# A helical minibinder on the loops of a DUF4253 domain

The surface that this binder covers on its target, a DUF4253 domain-containing protein from Actinomycetes, consists mostly of loops, with a short stretch of strand. It presents aromatic rings, prolines, exposed backbone and several acidic groups. The binder is a 73-residue minibinder.

Target sequence: MTLRDDVVQMMRDRAAARVWLTTLASPTSDFDELAIAAGLAPLGRAWVSVDGGRAEHFLAGLLRVDLAYKSEVMPEHRAEWLASEFVRAFGRYDVRFATNSPDLPDRFPFGWTPATGLAFDAGLAVIGRHGAAIYWVGDED

Starting binder sequence: SNERRYRLYRSMFDMYQDESGSLSLERQEQFLGDLKGIIEKRLEKDGRDNKKFRELLREVDEAYQEVKRRAAQ

All structures and effects described here are computed predictions for the binding interface, not measurements. Each variant is compared with the parent sequence, meaning the best design up to that point. Mutations always refer to the binder.

## 1. D34N

With D34N in helix 2, the binder may well bind the target far more avidly. The starting design has no reliably predicted binding mode, whereas N34 lies against the target's W112 and hydrogen-bonds to its backbone. Asparagine keeps the shape of aspartate but is neutral and can donate a hydrogen bond, which probably suits a site made of backbone and an aromatic ring. This variant becomes the parent sequence.

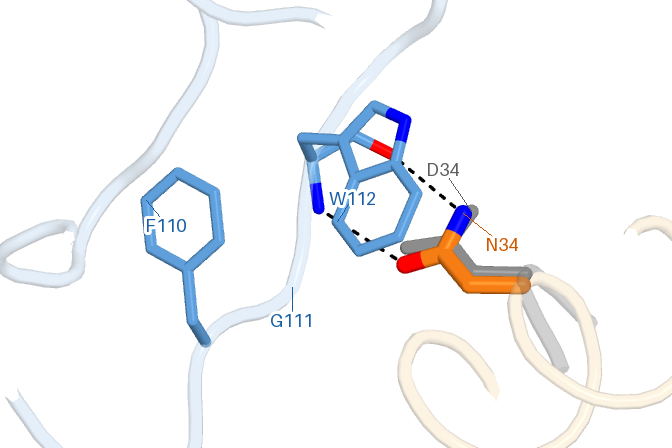
D34N beside target F110, G111 and W112, with the old side chain in gray, the new one in orange and target residues in blue. In every panel, a dashed line is a polar contact in that particular model; the text goes by what most predictions agree on, which may be fewer bonds.

## 2. M15F

Introducing M15F into helix 1 leaves the predicted affinity about the same. M15 rests on the target's F108, and the phenyl ring extends that contact to P109. However, binder E19 loses touch with F108 and binder L23 with P109, so gains and losses may cancel. The parent sequence keeps M15.

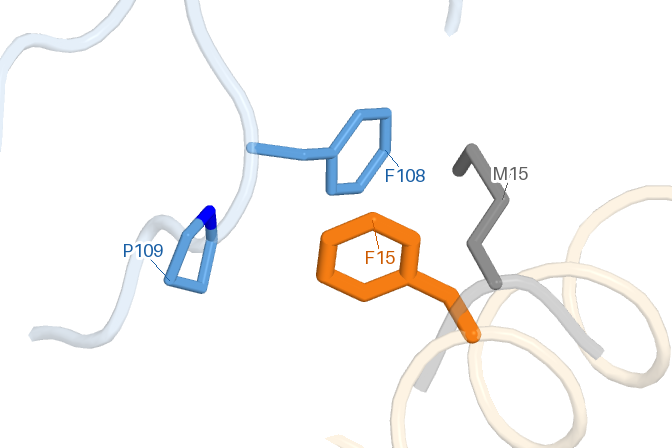
M15F with target F108 and P109.

## 3. L23E and R27N

Modeled here are L23E, in the loop between helices 1 and 2, and R27N, in helix 2, and together they appear to impair binding severely. E23 still meets the target's P109, but brings a charge to a nonpolar ring. N27 replaces the arginine's salt bridge to target D103 with a hydrogen bond and no longer reaches P102. Binder K41 also loses its hydrogen bonds to the target backbone at G117 and L118, and binder E19 leaves F108. Either mutation could be responsible, and neither is kept.

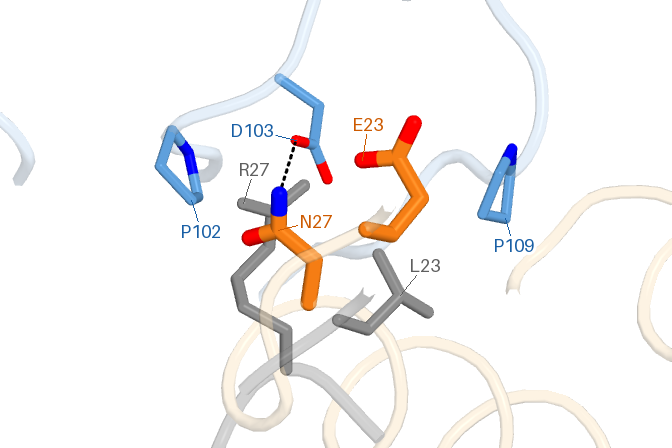
R27N and L23E with target P102, D103 and P109.

## 4. R5F, M12Y and M15P

With R5F, M12Y and M15P, all in helix 1, the binder may well bind much less avidly. F5 cannot form the salt bridge that R5 makes with the target's D141, and only grazes it and Y69. Y12 keeps the methionine's contact with target F120, adds F108 and W112, and hydrogen-bonds to the backbone of L67. P15 touches F108 and P109, but proline tends to disrupt helices. The lost charge pair and a strained helix plausibly outweigh the new contacts, and the variant is dropped.

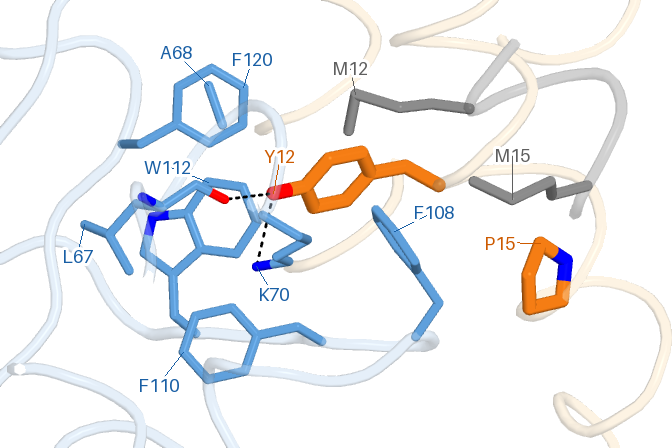
M12Y and M15P among target L67, A68, K70, F108, F110, W112 and F120.

## 5. Y16I and R27A

Introducing Y16I into helix 1 and R27A into helix 2 raises the predicted affinity. Y16 only brushes the target's F108, whereas the compact, nonpolar I16 settles against it. A27 gives up both the contact with target P102 and the salt bridge to D103, so that bridge is evidently dispensable here. The closer fit at position 16 is a plausible source of the gain, though it is not tested alone. Both mutations enter the parent sequence.

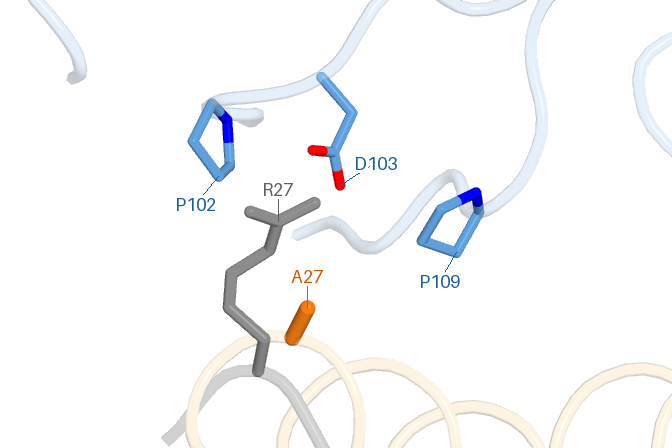
R27A with target P102, D103 and P109.

## 6. R4N, L23A and A27E

This model combines R4N in helix 1, L23A in the loop and A27E in helix 2, and binding appears to weaken. N4 nearly loses the target's Y69, against which the long arginine lies, and A23 no longer holds P109. E27 and binder I16 now touch P109, but E27 also sets a negative charge near the target's D103. Shortened side chains and repulsion could each contribute. The parent sequence stands.

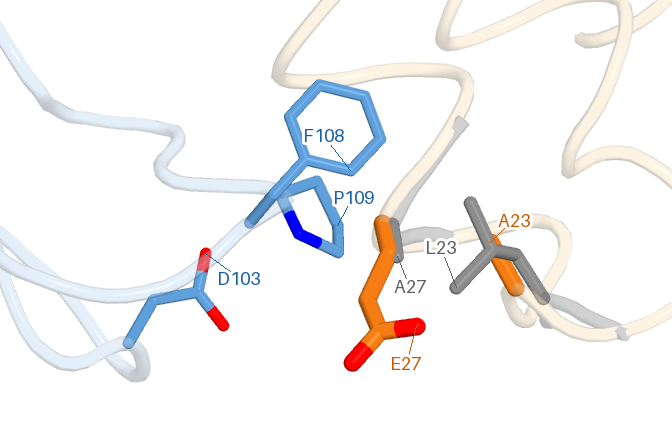
A27E and L23A with target D103, F108 and P109.

## 7. Y9F and N34D

With Y9F in helix 1 and N34D in helix 2, the binder may well bind far less avidly. The prediction no longer settles on a binding mode. Phenylalanine lacks the hydroxyl with which Y9 hydrogen-bonds to the target's D141, and position 34 regains its charge beside W112. The result echoes the starting design, which also carries D34, but the share due to Y9F is unknown. Both mutations are rejected.

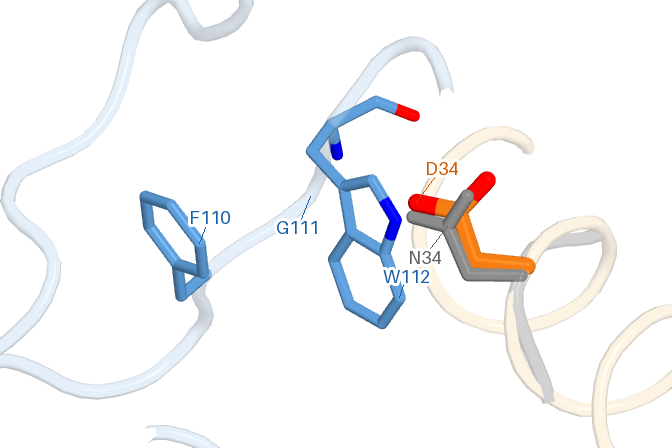
N34D, laid onto the parent's pose, with target F110, G111 and W112.

## 8. I16Y, S20A and K41R

Introducing I16Y and S20A into helix 1 and K41R into helix 2 lowers the predicted affinity. Y16 again only skims the target's F108, and position 20 makes no lasting contact as either residue. R41 preserves the lysine's charge but not its hydrogen bond to the backbone of target L118, and sits loosely by G117, L118 and A119. Binder F31 also leaves P109. The result fits a preference for isoleucine at 16 without isolating it, and the parent sequence is retained.

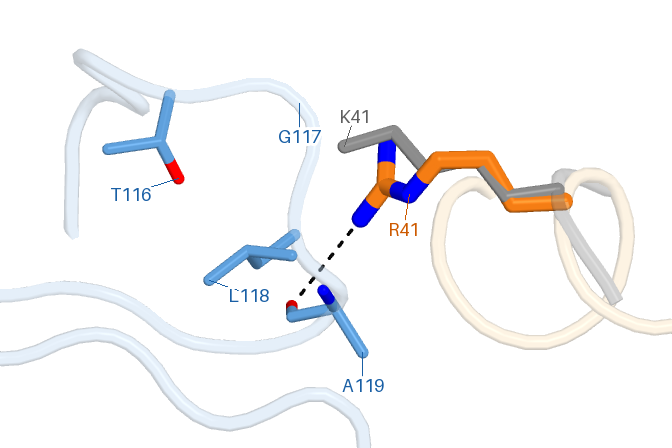
K41R with target T116, G117, L118 and A119.

## 9. Q30H

What is modeled next is Q30H in helix 2, and it appears to impair binding greatly. Q30 lies across the target's G111 and W112. H30 stays on W112 and even hydrogen-bonds to its backbone, but leaves G111. Binder F31 moves onto target F110 and G111, while binder I16, E19 and F31 all lose F108. The rigid ring may fit this loop less well than a flexible glutamine, although the contacts do not explain the size of the loss. Q30 stays.

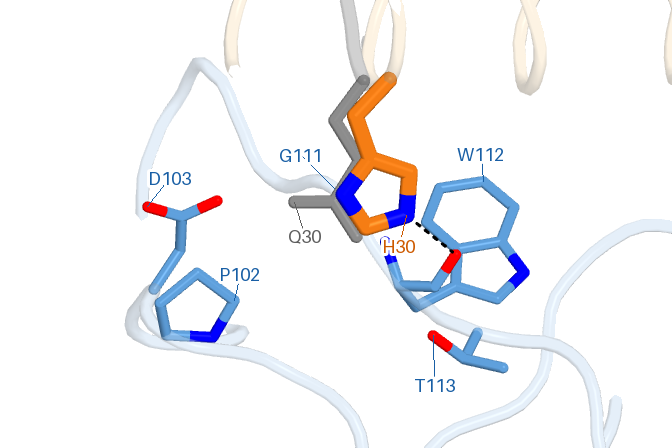
Q30H with target P102, D103, G111, W112 and T113.

## 10. R4F, R5H and N34I

With R4F and R5H in helix 1 and N34I in helix 2, binding may well be much weaker. No dependable complex is predicted. In the parent sequence, R4 rests on the target's Y69, R5 pairs with D141, and N34 bonds to the W112 backbone. Histidine is shorter than arginine and mostly neutral, and the isoleucine side chain cannot hydrogen-bond, so several anchors are probably lost at once. None of the mutations is carried forward.

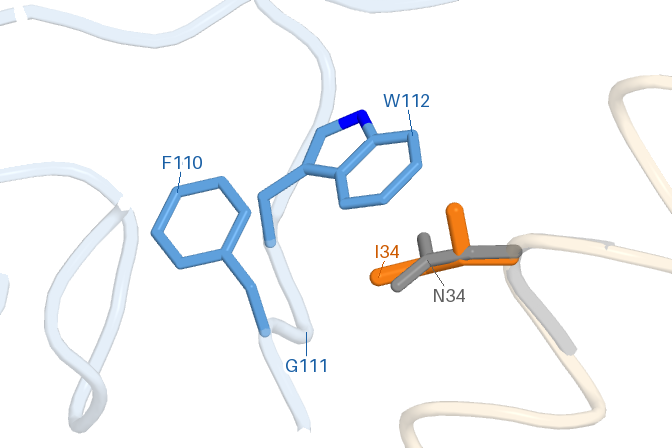
N34I, laid onto the parent's pose, with target F110, G111 and W112.

## 11. R4N, Q30M and K41I

Introducing R4N into helix 1, with Q30M and K41I in helix 2, reduces the computed affinity. M30 keeps the target's G111 and W112 and also reaches P102. However, N4 again makes only faint contact with Y69, and I41 cannot form the lysine's hydrogen bond to the L118 backbone. Binder E19 and L23 also come away from target F108 and P109. These losses may mask any benefit of methionine, and the variant is set aside.

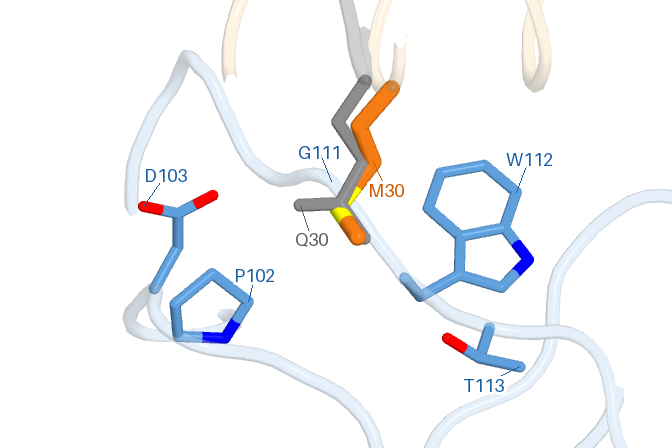
Q30M with target P102, D103, G111, W112 and T113.

## 12. A27R and Q30L

The model with A27R and Q30L, both in helix 2, appears to bind about as well as its parent. R27 restores the salt bridge to the target's D103, while L30 trades W112 for P102 and keeps G111. Binder F31 gains target F110 and G111, but on helix 1, M12 loses F120, and I16 and E19 lose F108. Gains along one helix may balance losses along the other. The parent sequence is unchanged.

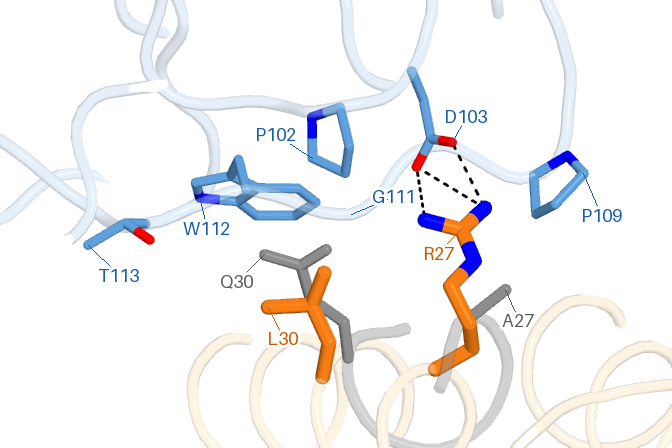
Q30L and A27R with target P102, D103, P109, G111, W112 and T113.

## 13. R5Q

With R5Q alone in helix 1, the binder may well bind far less avidly. Q5 still touches the target's D141, but a neutral amide cannot form a salt bridge. The binder shifts on the target, and its Y9 and R42 lose their hydrogen bond and salt bridge, respectively, to the same aspartate. R5 thus seems to organize a polar network that joins both helices to D141, and it is retained.

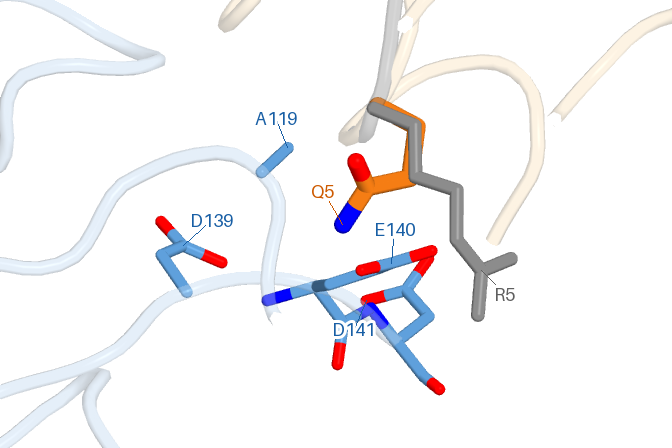
R5Q, with the old binder laid onto the new pose, beside target A119, D139, E140 and D141.

## 14. M12E

Introducing M12E into helix 1 sharply lowers the predicted affinity. M12 contacts the target's F120, whereas E12 lies against F108 instead. A carboxylate among these phenyl rings probably sheds water without finding a polar partner in return. The parent sequence keeps methionine.

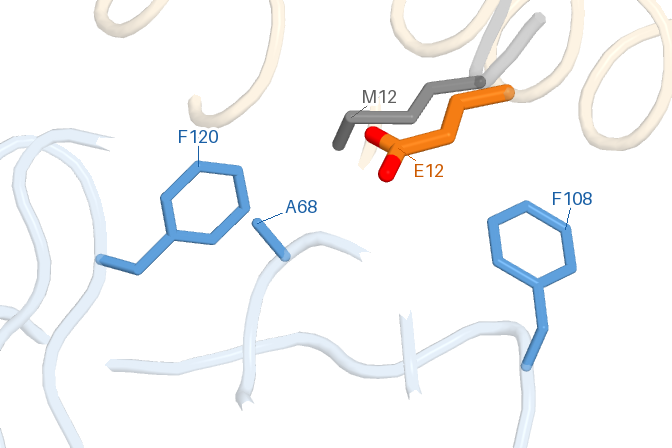
M12E with target A68, F108 and F120.

## 15. Q30V

Modeled in this case is Q30V in helix 2, and it appears to weaken binding. The short valine retains the target's G111 but not W112. Much as with Q30L, binder F31 gains target F110 and G111, while helix 1 loses contacts with F108 and F120. Valine's limited reach and poor helix propensity may both matter, and this variant has no R27 to offset them. Glutamine remains.

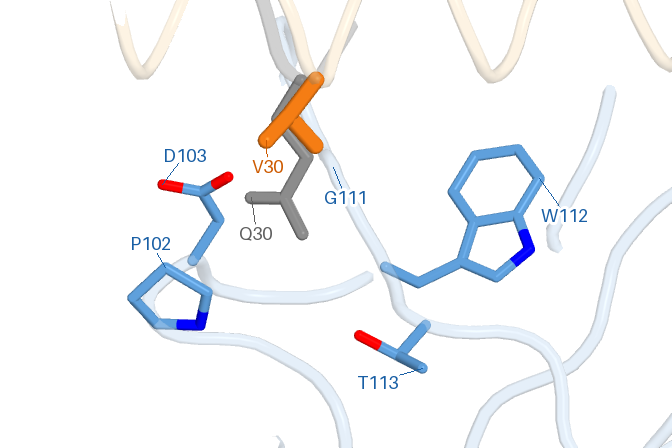
Q30V with target P102, D103, G111, W112 and T113.

## 16. L8F

With L8F in helix 1, the binder may well bind much less avidly. F8 keeps the leucine's contacts with the target's A68 and Y69 and adds F120, so the contacts alone do not account for the result. The larger, stiffer ring may crowd a space that leucine already fills. L8 is kept.

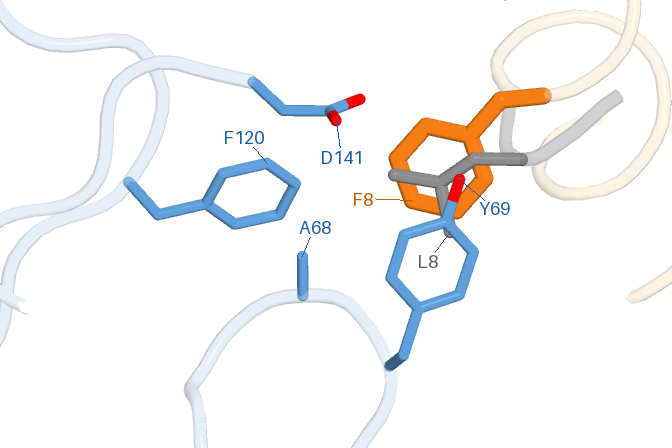
L8F with target A68, Y69, F120 and D141.

## 17. E19Q, A27R and G37S

Introducing E19Q into helix 1, with A27R and G37S in helix 2, raises the predicted affinity. Q19 leaves the target's F108 and only grazes P109, while R27 regains P102 and the salt bridge to D103. Position 37 has no persistent target contact before or after, though serine may steady the helix relative to glycine. Binder F31 gains target F110 and G111, whereas binder M12, I16 and L23 lose F120, F108 and P109, respectively. The restored charge pair and reduced negative charge may help on this acidic surface, but no mutation is isolated. All three are carried forward.

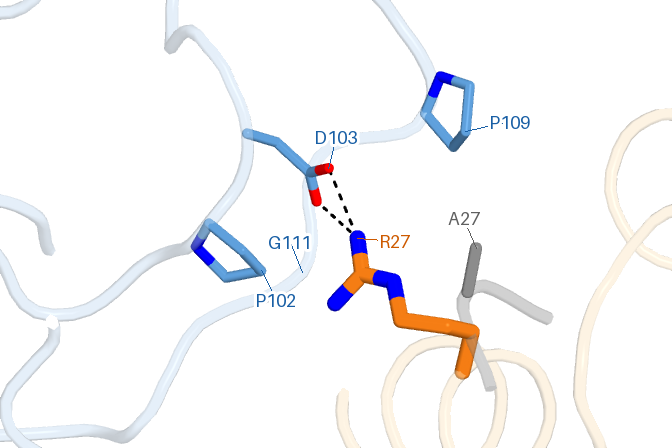
A27R with target P102, D103, P109 and G111.

## The final design

Variant 17 is the best design overall, with a confidently modeled interface and far stronger predicted binding than the start. It differs from the starting binder by Y16I, E19Q, D34N and G37S, position 27 having returned to arginine.

Final binder sequence: SNERRYRLYRSMFDMIQDQSGSLSLERQEQFLGNLKSIIEKRLEKDGRDNKKFRELLREVDEAYQEVKRRAAQ

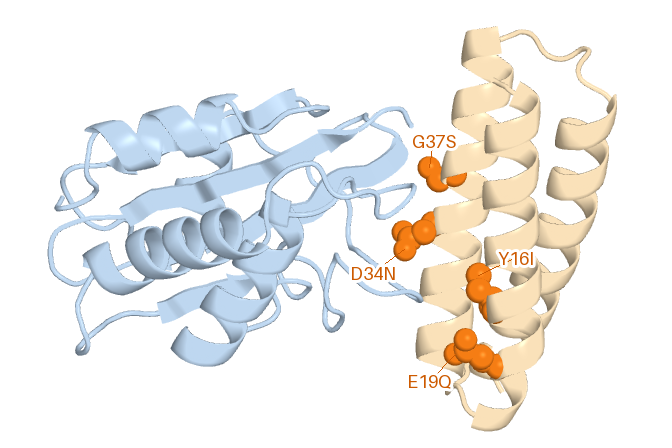
The final complex, with the target in pale blue, the binder in pale orange and side chains that differ from the start as orange spheres.

## What this target wants from a binder

The predictions favor two main polar anchors. One is a neutral amide at binder position 34, hydrogen-bonded to the backbone of target W112. The other is arginine at position 5, paired with target D141 and supported by the binder's Y9 hydroxyl and R42, which also bonds to the target backbone at E140. Binder R27 adds a salt bridge to target D103, although a design can improve without it.

Around these anchors, the models favor side chains that lie comfortably against the target's rings and backbone. On helix 1, the long R4 meets target Y69, the medium-sized L8 meets A68 and Y69, and the nonpolar M15 meets F108. On helix 2, the flexible Q30 covers target G111 and W112, the aromatic F31 spans P109 to G111, and the aliphatic I38 contacts W112, A119 and F120.

The predictions argue against acidic residues at binder positions 12 and 34, a neutral residue at 5, phenylalanine at 8, and histidine or valine at 30. Less directly, they discourage an acid at 27, shortening R4 and replacing K41. On this surface, an added contact or hydrogen bond does not by itself predict a better binder.